A tyrosine with a phenylalanine close on either side marks one edge of this binding site, on an aminotransferase class I/classII large domain-containing protein from an Atribacteria bacterium. The sequence used may be just one domain of that protein.

Target sequence: MVARLNEIEGISCLMPPGAFYAFPDVKEILEREIDYNWNKIKNSFDLSNYILKVAEVAVVPGIAFKAEGYLRISYATSMENIKEGLDRIEKLLK

Starting minibinder, 83 residues: QRIIQLAFPGGPPPEYESLRRRLRNADTEDELRKVIDEIVSIESKILGVEVDKKAMLMQFANVFEVAGNYKKYRLIRKLIAQQ

Computed backbone of the complex, before any changes:
């Protein structure tokens, strides 16, 4: 998961401290100010909603954990789901 | 819906599977409030930070809306209004 996240332009991810979560840094993505639904994506919540609505991948915005500029991604699921979710996010954010 | 779920808490605590089941099966405002409060509490302990309950509720609402679960979406929106 961490290697795949680091392959996405604008995302960087340190090795996660726990076994089931990654916290990718998405500040460079937020700086793009992607236009969605007549609004700019300005924070992790907007980005998580964009990923959910367009790619149909549910992630948690870092704003919920006092970690704005990051997302939380759970990988306590199948390797197939992890691969598919990351493929969709990569395609969306290219 | 083909939502890839990478948002739900997972990990060693066995209560996560019970919480996932309770969230799926919750049909009332009270049931949703209790299960979401427990999720927020457990996440705060594991992450070592106070989790923003309103932000979590808004994320859950978005997921239920995209999934077409409009009953839970409306119940979650009532919980958000109480924050």
């Amino acid at each position: 998961m961490v290697a795949r996240l680091n392959e996405i332009e604008g995302i960087s991810c340190l090795m996660p401290p726990g076994a089931f979560y990654a916290f990718p840094d998405v500040k460079e993505i937020l700086e793009r100010e992607i236009d969605y639904n007549w609004n700019k994506i300005k924070n992790s919540f907007d980005l998580s909603n964009y990923i959910l609505k367009v790619a149909e991948v549910a992630v948690v915005p870092g704003i919920a954990f006092k970690a704005e500029g990051y997302l939380r991604i759970s990988y306590a699921t199948s390797m197939e789901n992890i691969k598919e979710g990351l493929d969709r996010i990569e395609k969306l954010l290219k | 819906q083909r939502i890839i779920q990478l948002a739900f808490p997972g990990g060693p605590p066995p209560e996560y599977e019970s919480l996932r089941r309770r969230l799926r099966n919750a049909d009332t405002e009270d049931e949703l409030r209790k299960v979401i409060d427990e999720i927020v509490s457990i996440e705060s302990k594991i992450l070592g930070v106070e989790v923003d309950k309103k932000a979590m509720l808004m994320q859950f609402a978005n997921v239920f809306e995209v999934a077409g679960n409009y009953k839970k979406y409306r119940l979650i929106r009532k919980l958000i209004a109480q924050q």

Every structure and change in binding described here is a computational prediction, with no observation behind it.

The binder's N-terminal loop runs along the target, hydrogen bonding to the backbone of target Glu56, Ala58 and Ser74. Its second helix meets target Tyr21 and Arg72, and its third lies against the target helix bearing Asn49, Leu52 and Lys53. Each round makes two replacements in the reference, the best design so far, beginning with the starting minibinder. Residues belong to the binder unless marked as the target's.

## Round 1

Our model suggests that Ile3Arg/Gln59Ser hinders recognition of the target. Ile3 packs against target Leu52 and Glu56, whereas arginine keeps only Glu56. Ser59 still touches target Pro61 but, probably being too short, loses glutamine's hydrogen bond to the backbone of target Val59. Asn62 and Val63 also lose contacts, and the reference stays.

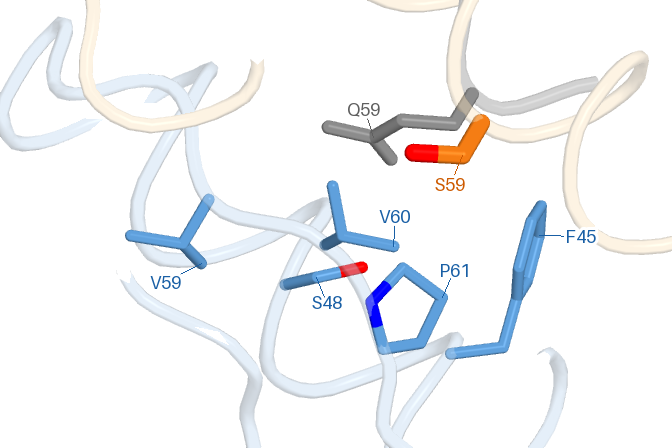
Gln59Ser near target Val59 and Pro61, with the old side chain gray, the new one orange and target residues blue. Only one of the repeated predictions is pictured each time, with dashes for its possible hydrogen bonds; the discussion ignores those that don't recur across predictions.

## Round 2

Given Arg2Lys/Glu65His, the variant is expected to fall short of the reference in binding. Two salt bridges disappear, from Arg2 to target Glu56 and from Glu65 to target Lys53. Lysine keeps the positive charge and a backbone hydrogen bond to target Arg88, so charge alone seems insufficient for the first bridge.

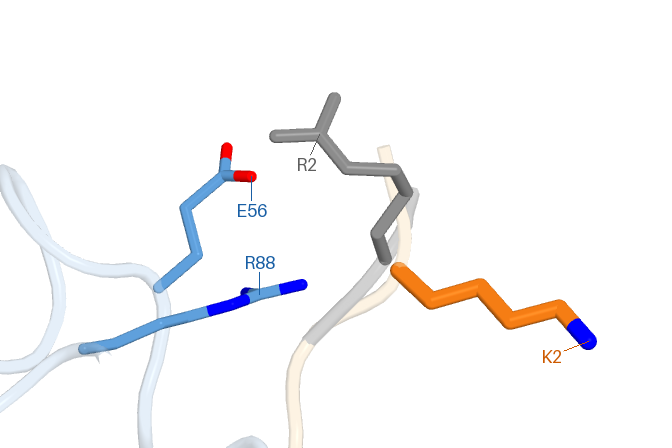
Arg2Lys beside target Glu56 and Arg88.

## Round 3

The Leu6Thr/Asn62Asp variant is predicted to be a much weaker binder than the reference. It has no reliable pose, so only the original contacts can guide us. Leu6 packs against target Val57 and Ile73, a hydrophobic spot that the smaller, polar threonine may fill poorly. Aspartate puts a charge where Asn62 hydrogen bonds to target Asn49.

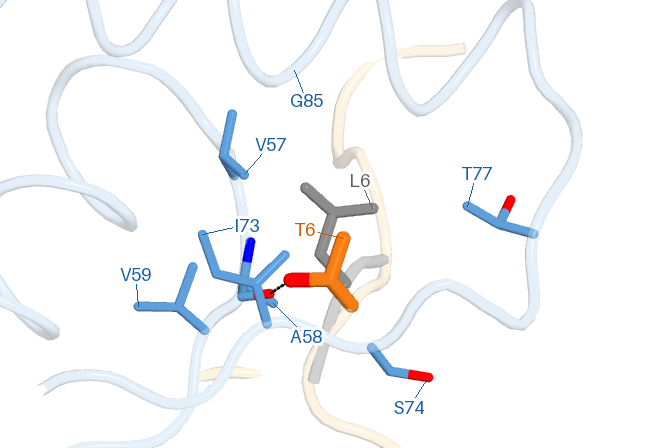
Leu6Thr among target Val57, Ala58, Ile73 and Ser74.

## Round 4

When Arg2Met/Val63Asp is introduced, the modelled complex is far weaker, and its arrangement is uncertain. Methionine cannot reproduce arginine's salt bridge to target Glu56. Aspartate brings a charge to where Val63 packs on target Leu52, which is likely to be costly.

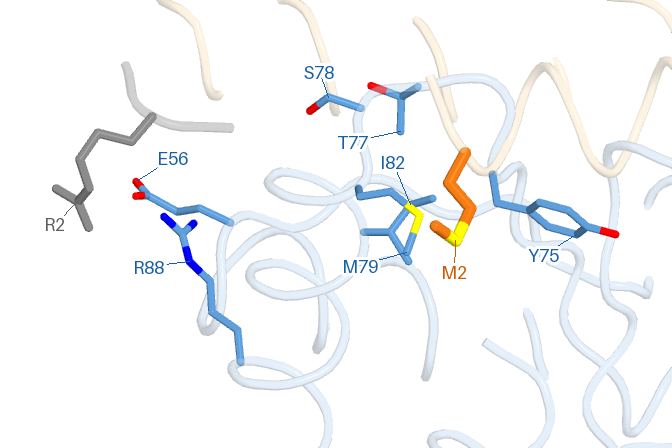
Arg2Met, laid onto the earlier design's pose, with target Glu56 and Arg88.

## Round 5

Our model suggests that Ile4Tyr/Glu43Met impairs recognition. Tyr4 keeps isoleucine's backbone hydrogen bonds and most of its packing, losing target Gly85. Met43 packs on target Val60 but gives up glutamate's hydrogen bond to target Tyr21 and salt bridge to target Arg72. The new hydrophobic contact apparently does not cover the losses.

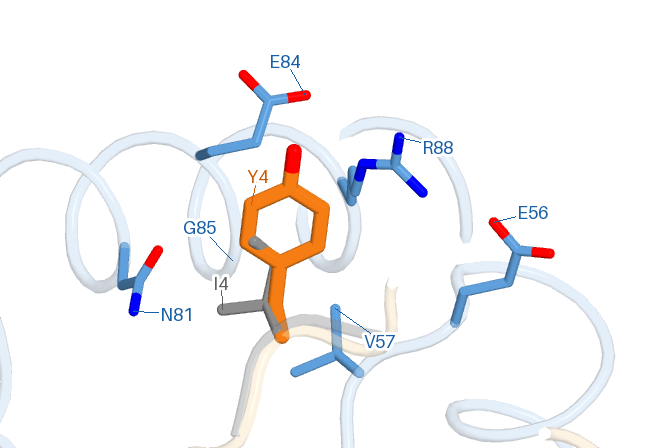
Ile4Tyr among target Val57, Asn81, Glu84, Gly85 and Arg88.

## Round 6

With Gln1Met/Glu43Gly, the variant is expected to bind less well than the reference. Met1 packs on target Glu56 and Arg88, where glutamine only grazed Glu56. Glycine, however, removes the side chain that held target Tyr21 and Arg72, and may also destabilize the second helix.

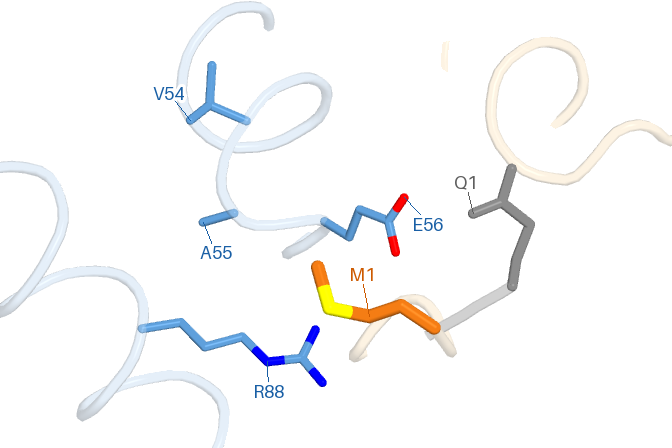
Gln1Met near target Glu56 and Arg88, with the old binder laid onto the new pose.

## Round 7

Set against the reference, Arg2Lys/Glu43Tyr is a far weaker binder in the prediction. The model cannot place it with confidence. Lysine already failed to keep the bridge to target Glu56 in round 2, and a bulky, neutral tyrosine cannot form one with target Arg72.

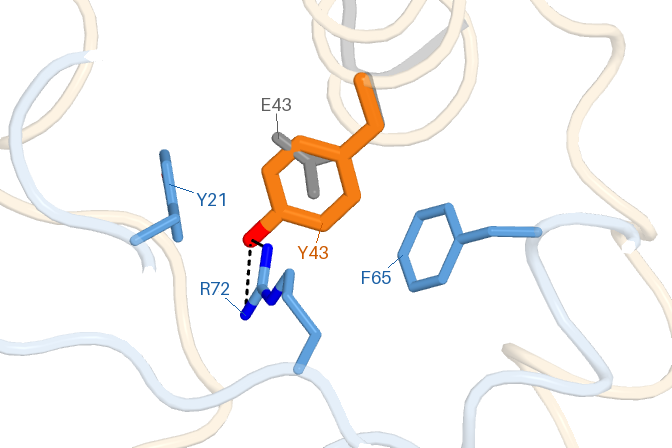
Glu43Tyr beside target Tyr21, Phe65 and Arg72.

## Round 8

When Glu43Ser/Asn62Ile is introduced, the predicted complex is much weaker, with no dependable pose. Serine lacks the charge and reach that pair Glu43 with target Arg72, and isoleucine's side chain cannot hydrogen bond to target Asn49. Either loss could contribute.

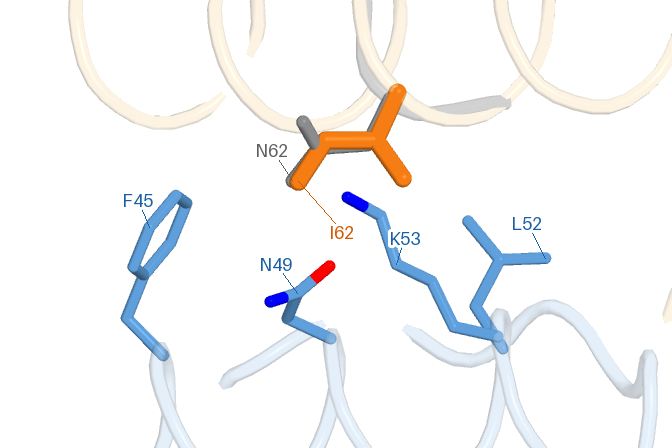
Asn62Ile near target Phe45, Asn49, Leu52 and Lys53.

## Round 9

Our model suggests that Glu50Tyr/Val66Ile greatly hinders recognition. Tyr50 packs on target Lys66, which glutamate only brushed, and Ile66 keeps valine's contacts with target Leu52 and Lys53. The neighboring Glu65 loses its salt bridge to target Lys53, but the contacts do not readily explain so large a drop.

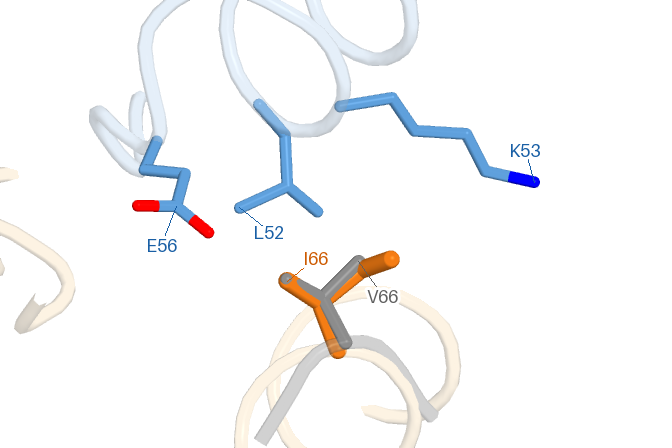
Val66Ile beside target Leu52, Lys53 and Glu56.

## Round 10

Given Arg2Gly/Gln5Arg, the variant is expected to fall far short of the reference in binding. Gly2 keeps the backbone hydrogen bond to target Arg88 but loses the salt bridge to target Glu56, and may loosen the loop. Arg5, like glutamine, makes only glancing contact.

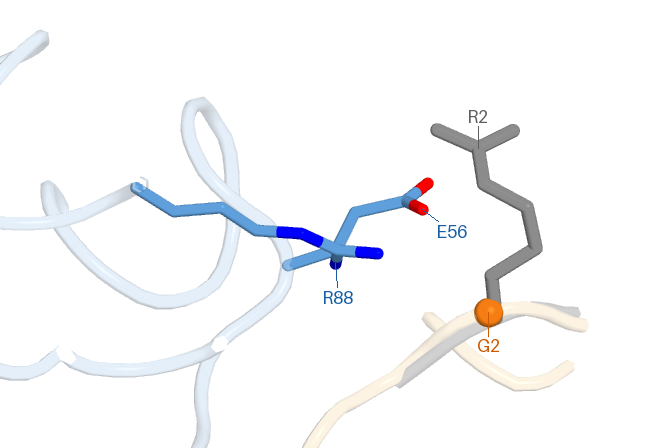
Arg2Gly with target Glu56 and Arg88.

## Round 11

The Ile4Tyr/Pro12Ile variant is predicted to bind about as well as the reference, which is retained. Tyr4 loses isoleucine's packing on target Asn81 and Gly85, while Ile12 touches target Phe20 as proline did. Along the loop, Pro9, Gly10 and Pro13 gain contacts and Arg2, Ile3 and Phe8 lose some. Comparison with round 5 points toward Glu43Met as the liability there, although Pro12Ile could be compensating here.

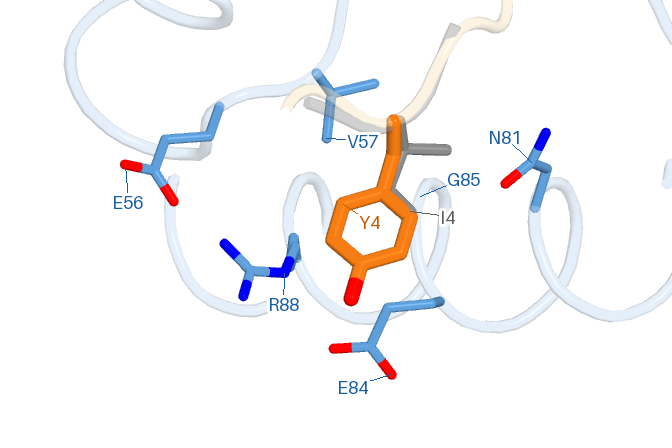
Ile4Tyr with target Val57, Asn81, Glu84 and Arg88.

## Round 12

When Glu43Gln/Val63Leu is introduced, the computed complex is weaker. Glutamine has nearly glutamate's shape, yet it loses the bond to target Tyr21 and hardly reaches target Arg72, suggesting that the charge matters. Leu63, although larger than valine, only skims target Leu52.

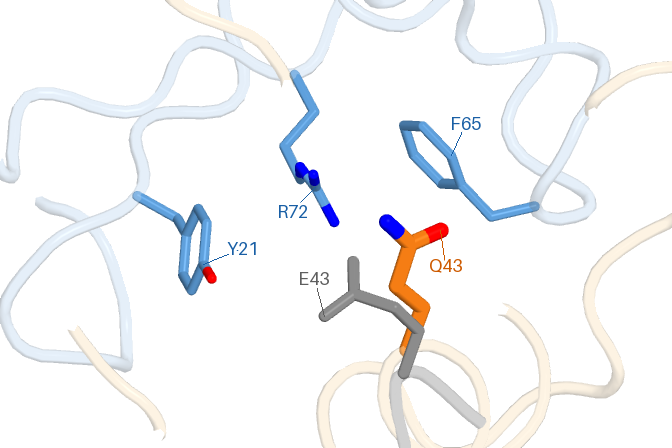
Glu43Gln near target Tyr21, Phe65 and Arg72.

## Round 13

Our model suggests that Leu6Ala/Glu43Asp severely hinders recognition, and it offers no trustworthy pose. Both side chains become shorter. Alanine probably leaves a gap beside target Val57 and Ile73, while aspartate keeps its charge but may not reach target Tyr21 and Arg72.

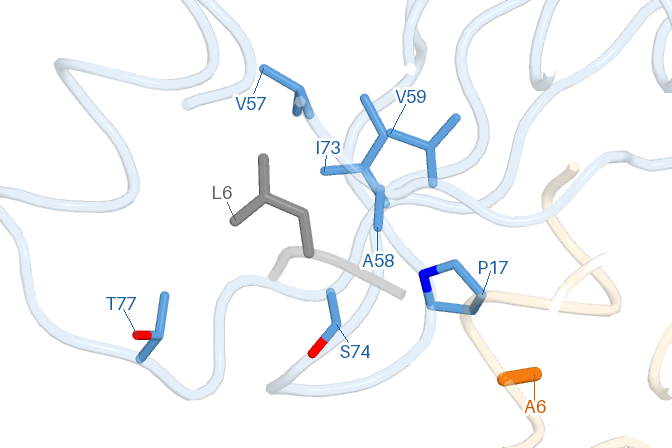
Leu6Ala, laid onto the earlier design's pose, with target Val57 and Ile73.

## Round 14

With Leu6Lys/Ala7Arg, the variant is expected to bind far less well than the reference. Its placement is again uncertain. Leu6 and Ala7 lie snugly against target Val57, Ala58, Val59 and Ile73, where long, charged side chains are likely to fit badly. Target Arg72 could also repel the added positive charges.

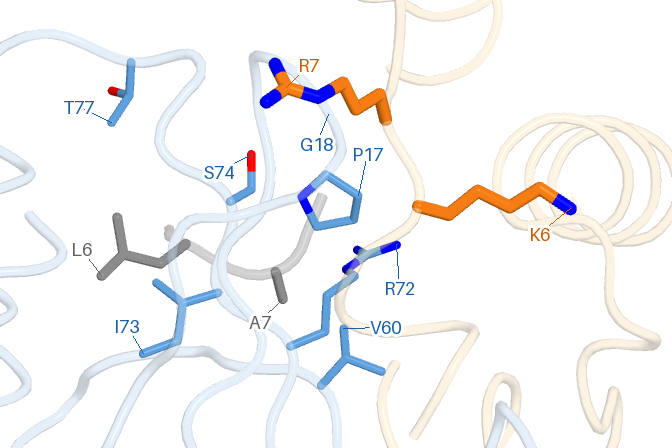
Leu6Lys/Ala7Arg, laid onto the earlier design's pose, near target Arg72, Ile73 and Ser74.

## Round 15

The Pro13Arg/Gln59Asn variant is predicted to be a stronger binder than the reference. Neither proline nor arginine at position 13 makes lasting contact. Asn59 keeps glutamine's hydrogen bond to the backbone of target Val59 and its packing on target Pro61, so a shorter amide seems sufficient. Elsewhere, Gln1 gains a hydrogen bond to target Glu56, and Arg2 one to target Asn81. The contacts do not reveal which replacement helps, and both are carried into the new reference.

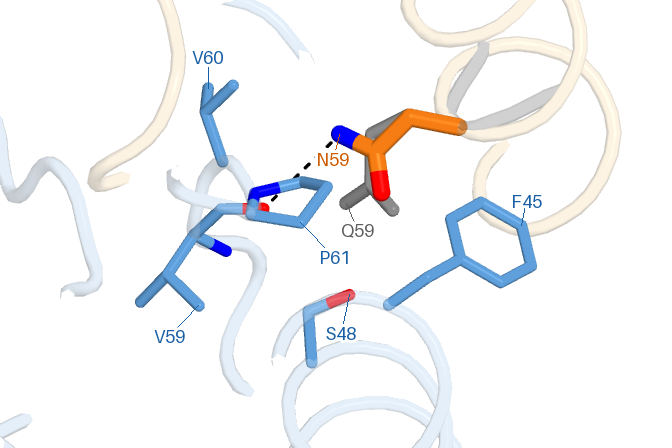
Gln59Asn beside target Val59, Val60 and Pro61.

## Round 16

When Gly11Ala/Ala55Ile is introduced, the modelled complex is tighter. Ala11 packs on target Phe20, which glycine scarcely touched, and Ile55 presents a larger hydrophobic side chain than alanine to target Ala64. Both plausibly fill spare room, though their effects cannot be separated. This variant becomes the reference.

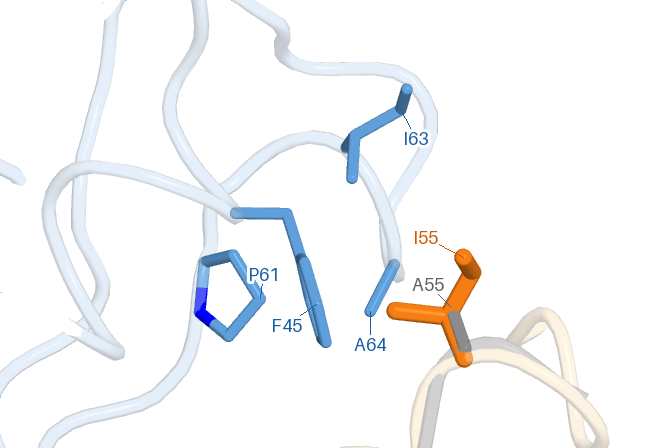
Ala55Ile among target Phe45, Pro61, Ile63 and Ala64.

## Round 17

Our model suggests that Gln5Leu/Ala7Ser has little effect on recognition. Leu5 remains as peripheral as glutamine. Ser7 preserves alanine's backbone hydrogen bonds and its packing on target Ala58 and Val59, presumably because it is also small. Ile3 loses contact with target Leu52, and the reference is unchanged.

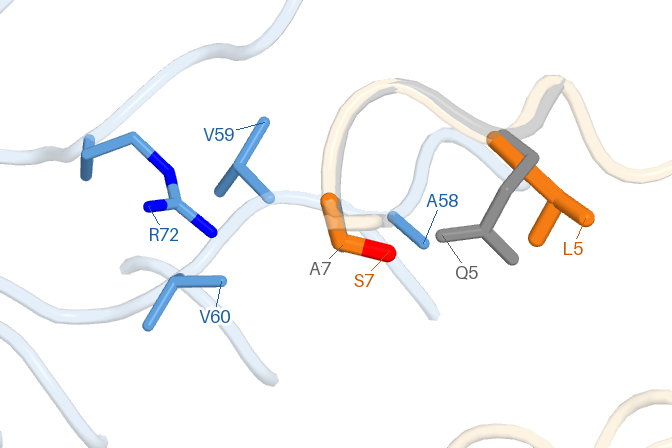
Gln5Leu/Ala7Ser near target Ala58, Val59 and Arg72.

## Round 18

Given Gln5Leu/Phe8Gly, the variant is expected to trail the reference in binding. Leu5 again makes little contact, Ile3 again loses target Leu52, and Gly8 keeps phenylalanine's backbone hydrogen bond to target Ser74. Since round 17 tolerates Gln5Leu, Phe8Gly is the likelier cause. The contacts do not show why, but glycine may make the loop too flexible.

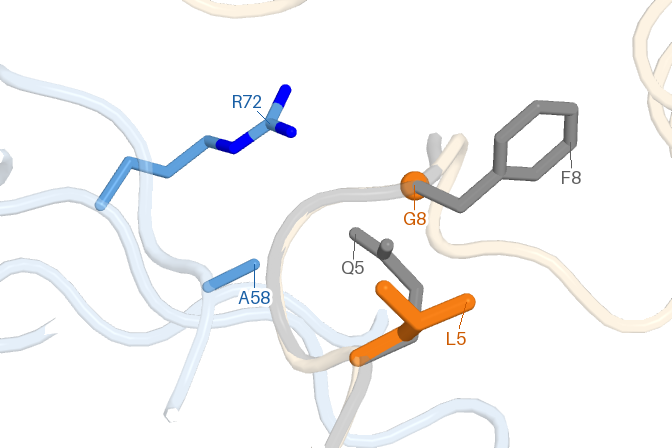
Gln5Leu/Phe8Gly with target Ala58 and Arg72.

## Round 19

Compared with the reference, Leu6Asp/Val51Ile is predicted to be a much weaker binder. Ile51 packs on target Phe65 as valine did. Asp6, however, loses leucine's packing and both its backbone hydrogen bonds, while Ile4 loses target Val57 and Ala7 loses target Ala58. A charge at this hydrophobic spot seems to pull the loop out of place.

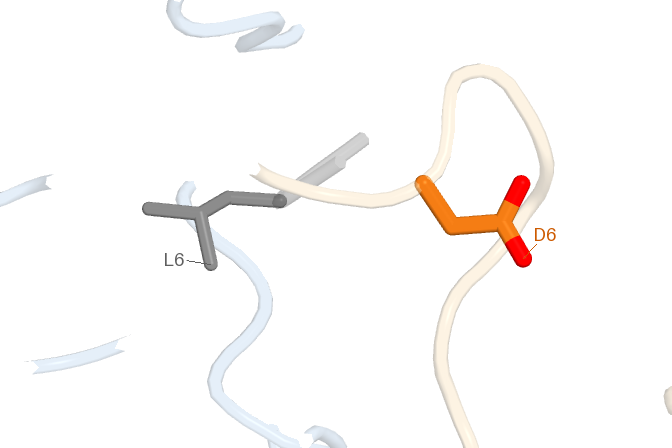
Leu6Asp, with the old binder laid onto the new pose and no target residue close enough to be drawn.

## What the target wants

The best design is the reference from round 16, carrying Gly11Ala/Pro13Arg/Ala55Ile/Gln59Asn. It is predicted to bind far better than the start, with a confidently modelled interface.

Final sequence: QRIIQLAFPGAPRPEYESLRRRLRNADTEDELRKVIDEIVSIESKILGVEVDKKIMLMNFANVFEVAGNYKKYRLIRKLIAQQ

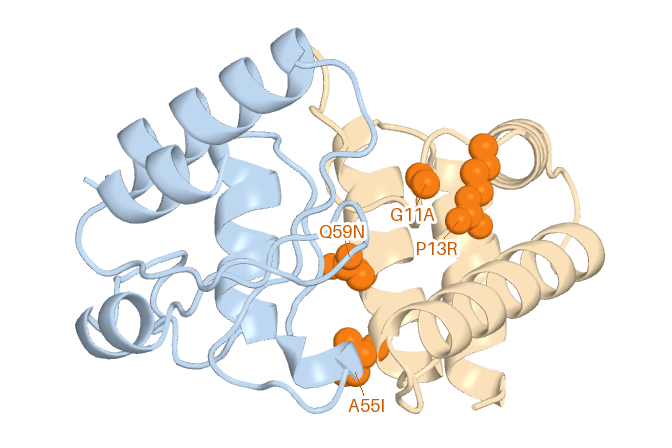
The whole final complex, with the target pale blue, the binder pale orange and side chains that differ from the start as orange spheres.

Because replacements come in pairs, these lessons are inferences. The predictions favor an N-terminal loop held by backbone hydrogen bonds, with Ile4 and Leu6 packed around target Val57 and a small residue at position 7. Every variant that replaces Leu6 with a smaller, polar or charged residue fares far worse. Arg2 is also best kept, although in the final model it bonds to target Asn81 and Arg88, without the original salt bridge.

On the helices, the predictions favor Glu43, with both the charge and the length to engage target Tyr21 and Arg72. They also favor an amide at position 59 for the backbone of target Val59, Asn62 for target Asn49 and Glu65 for target Lys53. Hydrophobic residues complete the interface: Leu47, Val49 and Val51 on target Phe65, and Val63 and Val66 on target Leu52.

The modelled gains accompany changes that preserve these contacts, including a little more nonpolar bulk toward target Phe20 and Ala64. The changes to avoid are charges at positions 6, 7 and 63, glycine at positions 2 and 8, and trading away the polar contacts of the helices.